Interviewer: This site on an ABM domain-containing protein from Alphaproteobacteria mixes greasy helical side chains with lysines and exposed backbone. How does a nanobody satisfy both kinds of chemistry?

The target is: MTVARHYVMHAKDADGAALDNALRAIADAVRPLPGCEGVEMLRDLANERRFIFIERWTDVDAHKAAGALLDKSVIKAMMAALDGPPEGAYLDYLLR

The starting nanobody, numbered sequentially rather than by an antibody scheme, is: QVQLQESGGGLVQPGGSLRLSCAASGSISDLDKMGWYRQTPGNQRELVATIVDEANTDYADSLKGRFTISRENAENTVYLQMNSLKPEDTAIYYCKYSEFSLSTPGKSYWGQGTQVTVSS

The two are predicted to dock like this:
């Protein structure tokens, strides 16, 4: 059963450009990983610094395994662009 | 779990320098972000500087050129070099450690703070 990994992230910069670029690189790195079913990236229309990043996985274990497979440079760029830690959760799809 | 040990604060004359240290131990990673914040009475903590690595640093605009953040990977220690200190730099300085993990929610940890006093 598909699981969503849902992140709320806030950009340190007012226009969010650095975080936007970093998350696009993360999405490209994540999509081919085992168990990944897709990635969505959204920005809050009322707050340009607030991003939602959603990954779809075959199960929670697939997402937990993915971290070791990602290039450190992409992760470091994202961490540097954040204002505070990401707020993450695992979610079940009740309606799609 | 991450434990933080701050040191290097104290009393200094205007124009002087101090170097703050924050050693991180426990479940640590070179992907995590470390930083310094400061707080004066009656105000919220404000950003001073953050670092992930040498290519990924950030500073409060007003402090650029006077303060330099660095990170010693071998000992997982972050430093804040503070030069040309002014009375308005008087504050409690806090080390912050921010985890990132794709598999679990990231956590933030704060040190106990170290007092910097710049006497006029």
């Amino acid at each position: 059963m598909t699981v969503a990994r849902h992140y709320v992230m806030h950009a340190k910069d007012a226009d969010g450009a650095a975080l936007d670029n970093a998350l696009r690189a993360i999405a490209d790195a994540v999509r081919p990983l085992p168990g990944c079913e897709g990635v969505e990236m959204l920005r809050d229309l009322a707050n340009e610094r607030r991003f939602i990043f959603i990954e779809r996985w075959t199960d929670v274990d697939a997402h937990k395994a993915a971290g070791a497979l990602l290039d450190k440079s992409v992760i470091k760029a994202m961490m540097a662009a954040l204002d505070g830690p990401p707020e993450g959760a695992y979610l079940d799809y009740l309606l799609r | 779990q991450v434990q933080l040990q701050e040191s290097g604060g104290g009393l200094v004359q205007p124009g002087g320098s101090l170097r703050l240290s924050c050693a991180a131990s426990g479940s640590i990673s070179d992907l995590d972000k470390m930083g310094w914040y400061r707080q004066t009475p009656g105000n919220q903590r404000e950003l001073v500087a953050t670092i992930v690595d040498e290519a990924n640093t950030d500073y409060a605009d007003s402090l650029k050129g006077r303060f330099t953040i660095s990170r010693e990977n071998a000992e997982n220690t972050v430093y804040l070099q503070m030069n040309s200190l002014k009375p308005e730099d008087t504050a409690i300085y806090y080390c912050k450690y921010s985890e990132f993990s794709l598999s679990t929610p990231g956590k933030s940890y704060w040190g106990q703070g170290t007092q910097v006093t710049v006497s006029s």

Designer: It begins with L31, V52 and F100 against the target's helical stretch from K72 to A80, while D30 and D53 pair with lysines there. All structures and effects on binding here are computed, not measured. Each round is compared with the reference, the best design so far.

Interviewer: With S98W as the only difference, would binding stay the same?

Designer: No, it is predicted to increase. In CDR3, serine grazes target M79, and tryptophan grazes G84 too. Such light contacts explain little, but W98 joins the reference.

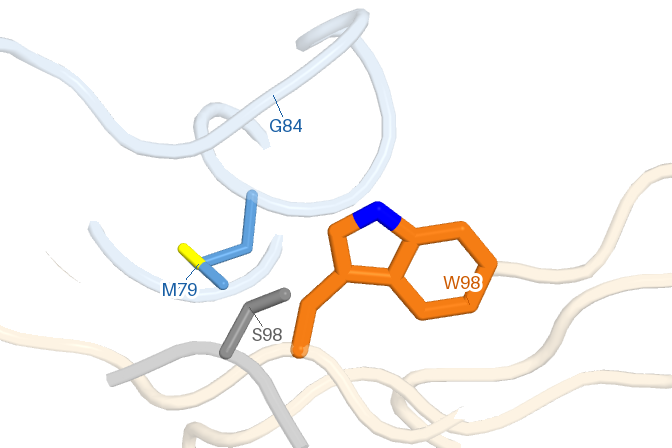
S98W near target M79 and G84, with the old side chain gray, the new one orange and target residues blue. Here and below, any dashes link polar atoms that lie close in one sampled model; the text goes by what most predictions agree on, which may be fewer bonds.

Interviewer: What would you expect from L31Y with D53Y?

Designer: Probably much weaker binding. In CDR1, L31 lies against target K72, I75 and K76, while D53 in CDR2 forms a salt bridge with K76. The double tyrosine variant cannot be placed reliably, and this round cannot separate the two swaps.

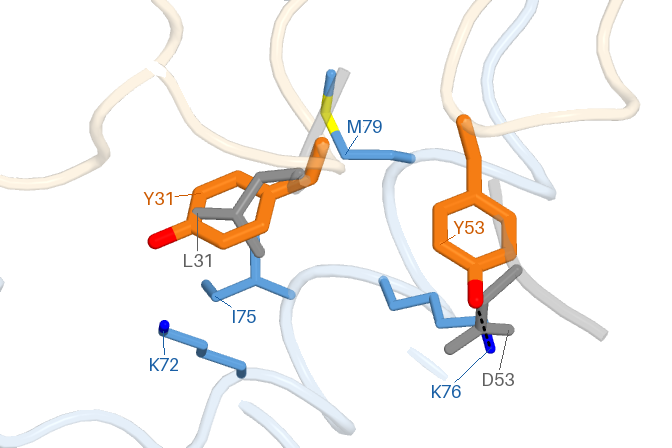
L31Y and D53Y with target K72, I75, K76 and M79.

Interviewer: Does F100I cost us anything?

Designer: Yes, predicted binding falls. The CDR3 phenylalanine rests on target I75, M78 and M79, while the isoleucine variant has no dependable placement. A smaller, branched side chain may cover that greasy patch poorly.

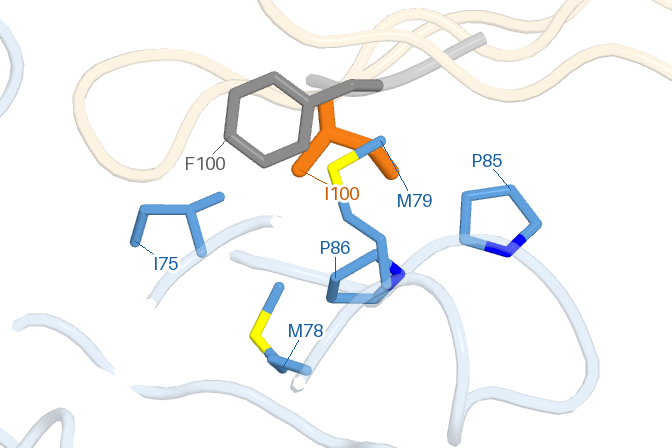
F100I with target I75, M78, M79, P85 and P86.

Interviewer: Should L31V go into affinity maturation?

Designer: It is optional, as predicted binding hardly changes. Valine meets the same target K72, I75 and K76, so leucine's extra carbon seems dispensable. The reference keeps L31.

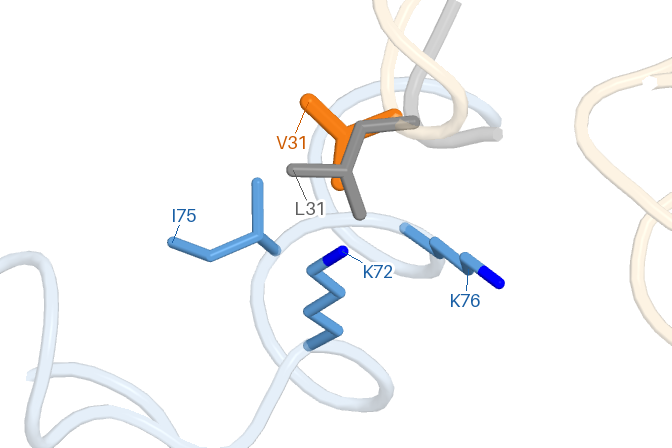
L31V with target K72, I75 and K76.

Interviewer: Would D53Y alone leave binding unchanged?

Designer: No, predicted binding drops sharply, so this swap suffices for a loss without L31Y. An acid paired with target K76 becomes a bulky neutral ring, and the complex becomes uncertain. Either charge or size could be responsible.

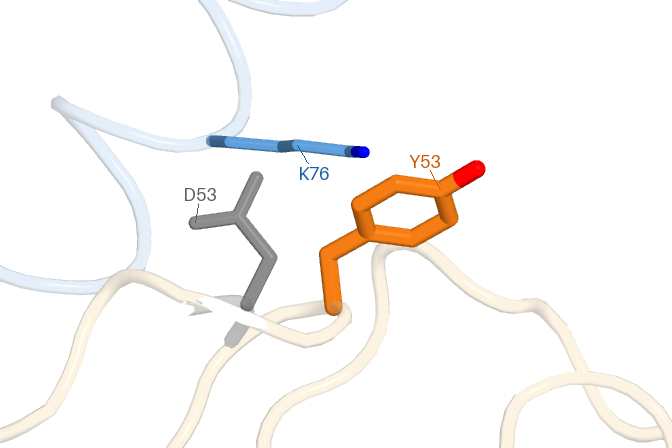
D53Y near target K76, with the variant laid onto the earlier design's pose.

Interviewer: What is L102W likely to do?

Designer: Probably strengthen binding. In the reference, this CDR3 leucine makes a backbone hydrogen bond to target R5. Tryptophan keeps it, bonds to the backbone of H63, and lies against H63, K64, A66, G67 and L70. Its broad ring and NH donor seem to suit this partly polar surface. Binder W98 also settles onto target G84 and P85. W102 is carried forward.

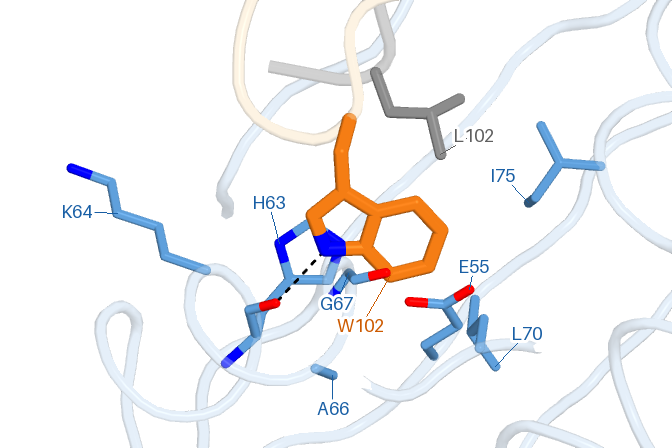
L102W with target E55, H63, K64, A66, G67, L70 and I75.

Interviewer: Is there a price for S103Y?

Designer: Yes, binding is predicted to weaken. The CDR3 serine only brushes target R5, H63, K64 and Y90. Tyrosine presses on H63 and K64 and bonds to the K64 backbone, while binder D30 gains a salt bridge to K76. These added contacts don't explain the loss, and S103 stays.

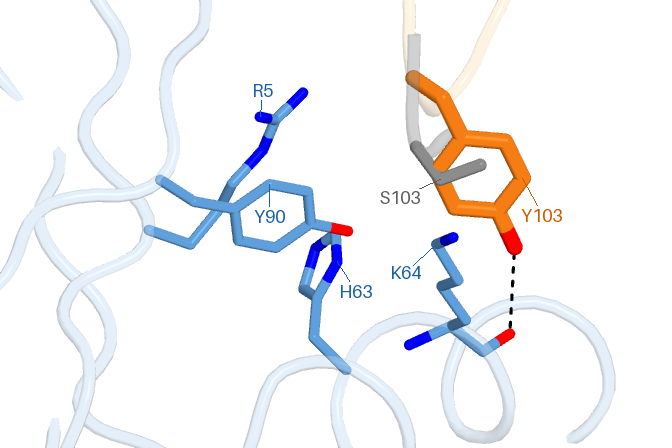
S103Y with target R5, H63, K64 and Y90.

Interviewer: Is G106V worth including?

Designer: It is optional, with binding modelled as about level. Valine turns a glancing CDR3 contact with target P85 into real packing, to no evident benefit. G106 remains.

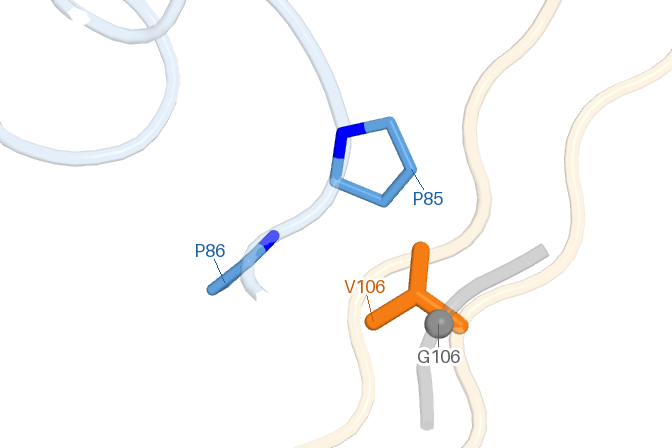
G106V with target P85 and P86.

Interviewer: If only D53T differed, would binding hold?

Designer: Yes, it is expected to hold. Threonine rests against target K76 without the salt bridge, and binder D30 picks one up with K76 while losing its packing on K72. That may compensate. The charge at 53 thus looks replaceable, suggesting that tyrosine's trouble is bulk. We keep D53.

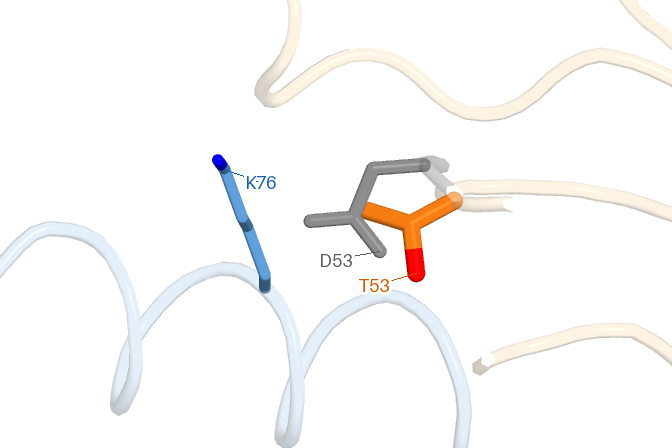
D53T with target K76.

Interviewer: What do you expect of V52I together with W98S?

Designer: Probably weaker binding. In CDR2, isoleucine meets the same target K76, M79 and A80 as valine. Serine gives up tryptophan's packing on M79, G84 and P85, and binder K33 loses contacts with M79 and A80. Given the first round, I suspect W98S, though V52I is not isolated.

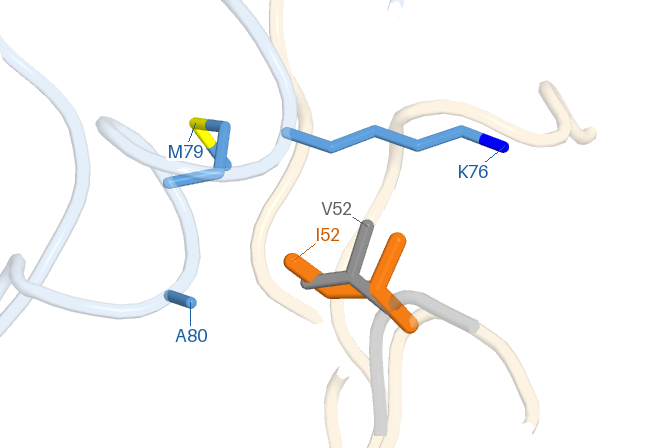
V52I with target K76, M79 and A80.

Interviewer: Do D30N and S103K cost us binding?

Designer: Yes, the predicted loss is large. At CDR1 position 30, asparagine loses the salt bridge to target K72 and the packing on K76. The new lysine lies against target K64, and binder K33 loses its bond to the A80 backbone. Removing an acid and adding a base plausibly suits this lysine-rich site badly, but neither swap can be blamed alone.

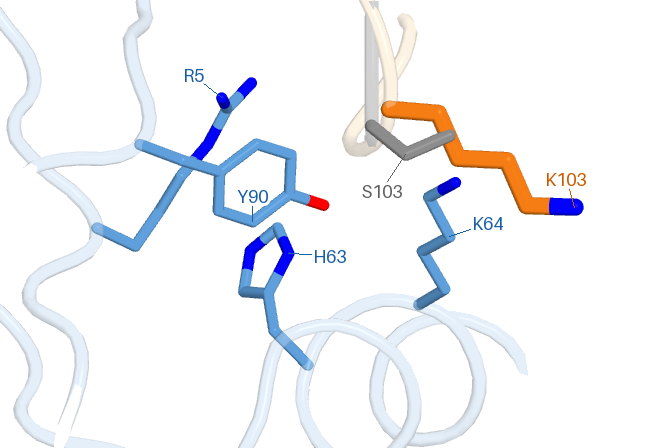
S103K with target R5, H63, K64 and Y90.

Interviewer: Should we take F100W forward?

Designer: We needn't, since predicted binding is much the same. Tryptophan keeps target I75, M78 and M79 and adds P86. Either aromatic ring seems to cover the patch, so F100 stays.

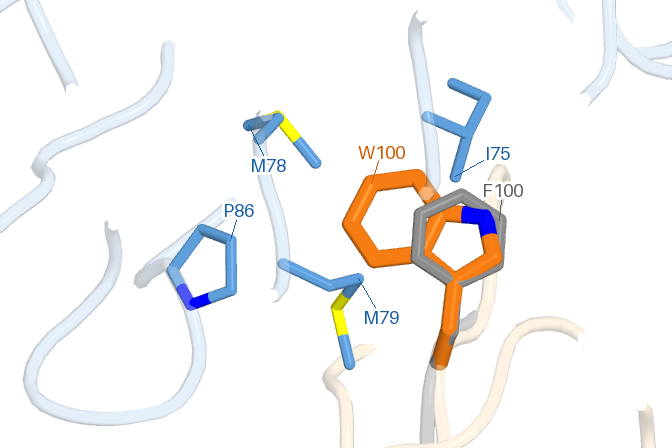
F100W with target I75, M78, M79 and P86.

Interviewer: Would binding be the same with W98P and F100N?

Designer: No, it is predicted to fall steeply. Both rings flanking target M79 disappear, and no reliable arrangement emerges. Asparagine is polar for that patch and proline may distort the loop, but their effects are entangled.

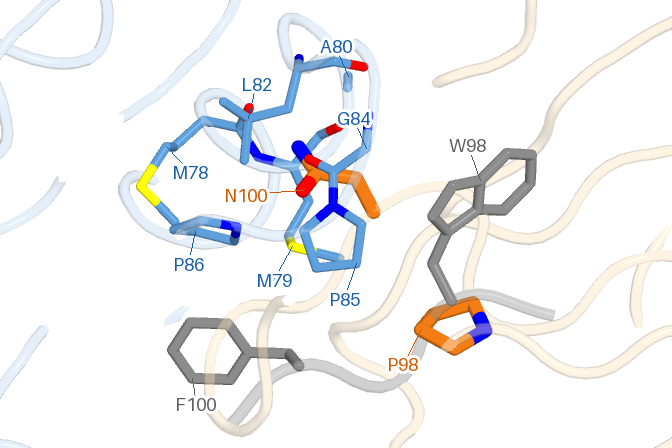
W98P and F100N, laid onto the earlier design's pose, with target M78, M79, G84, P85 and P86.

Interviewer: What would W102Q do?

Designer: Probably weaken binding. Glutamine retains the backbone bond to target R5 but loses the H63 bond and the packing from H63 to L70. Like leucine, it lacks the ring that appears to make this position valuable.

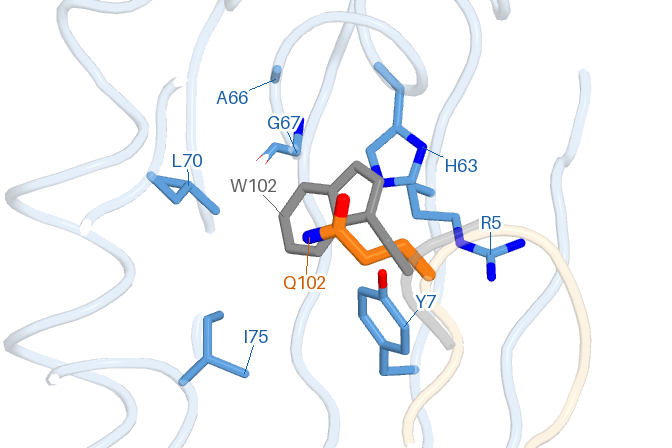
W102Q with target R5, Y7, H63, A66, G67, L70 and I75.

Interviewer: Does K33V cost anything?

Designer: No, it brings a large predicted gain. The CDR1 lysine bonds to the backbone of target M79, A80 and L82, whereas valine keeps only the packing on M79. Binder L31 now reaches M79 and T50 bonds to target K12, although D30 loses packing on K72. Perhaps burying lysine's charge costs more than its bonds repay. V33 enters the reference.

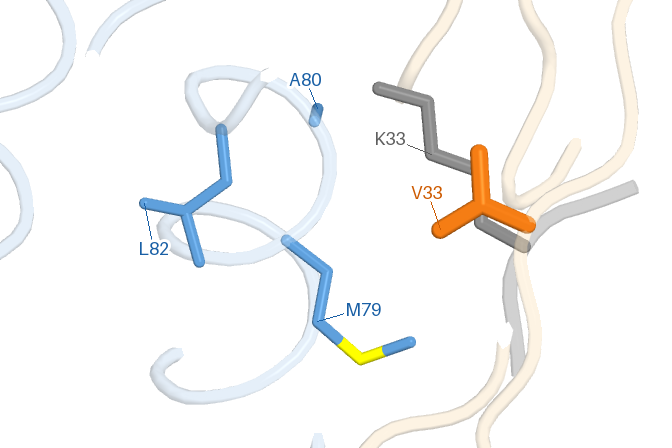
K33V with target M79, A80 and L82.

Interviewer: Does T57I belong in affinity maturation?

Designer: It is optional, as predicted binding barely moves. Neither side chain at this CDR2 position touches the target consistently. Binder L31 loses contact with target I75, while D58 escapes the like charge of target D13. T57 stays.

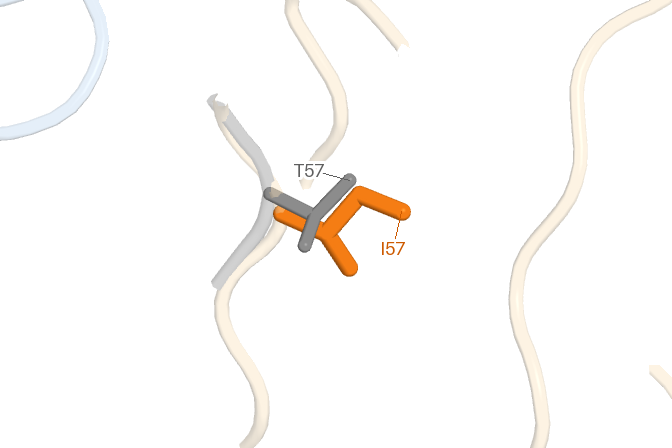
T57I, with no target residue close enough to draw.

Interviewer: With D32N and E99D together, would binding stay put?

Designer: No, it is predicted to rise. In CDR1, position 32 grazes target M79 before and after losing its charge. In CDR3, the shorter acid brushes M79 as well as P85. Binder W102 trades target A66 for I75. These small shifts don't explain the gain, and neither swap can claim it alone. Both are kept.

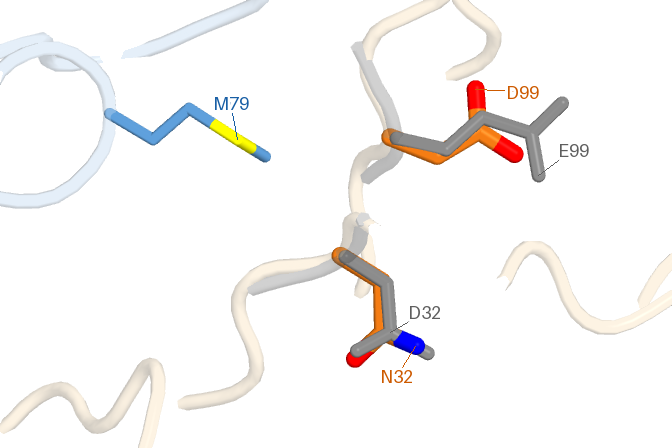
D32N and E99D near target M79.

Interviewer: Which design comes out best?

Designer: The one carrying D32N, K33V, S98W, E99D and L102W. Its interface is modelled with confidence, and it is predicted to bind far better than the start.

Its sequence is: QVQLQESGGGLVQPGGSLRLSCAASGSISDLNVMGWYRQTPGNQRELVATIVDEANTDYADSLKGRFTISRENAENTVYLQMNSLKPEDTAIYYCKYWDFSWSTPGKSYWGQGTQVTVSS

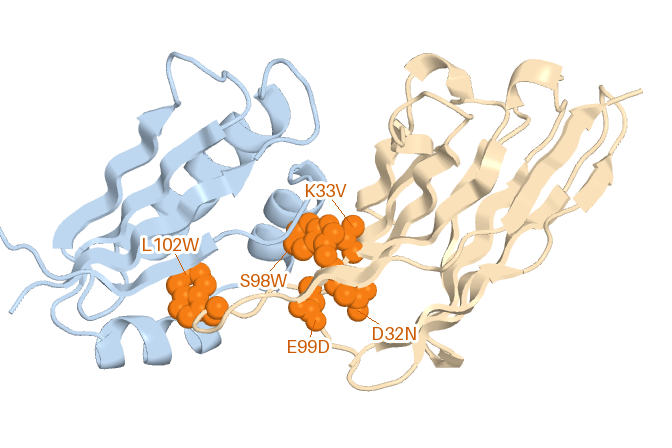
The final complex, with the target pale blue, the binder pale orange and side chains that differ from the start as orange spheres.

Interviewer: So what does this target want from a binder?

Designer: The predictions favor nonpolar packing around target M79, with aliphatic residues at binder 31 and 52, valine rather than lysine at 33, tryptophan at 98, and phenylalanine or tryptophan at 100. They also favor tryptophan at 102, spanning target H63 to I75 while its backbone bonds to R5 and Y7.

Around that core, binder D30, D53 and D58 pair with target K72, K76 and K12, though threonine also serves at 53. N32 and D99 are favored as a pair. The predictions argue against tyrosine at 53 or 103, against losing the rings at 98, 100 or 102, and against neutralizing D30 while adding lysine at 103.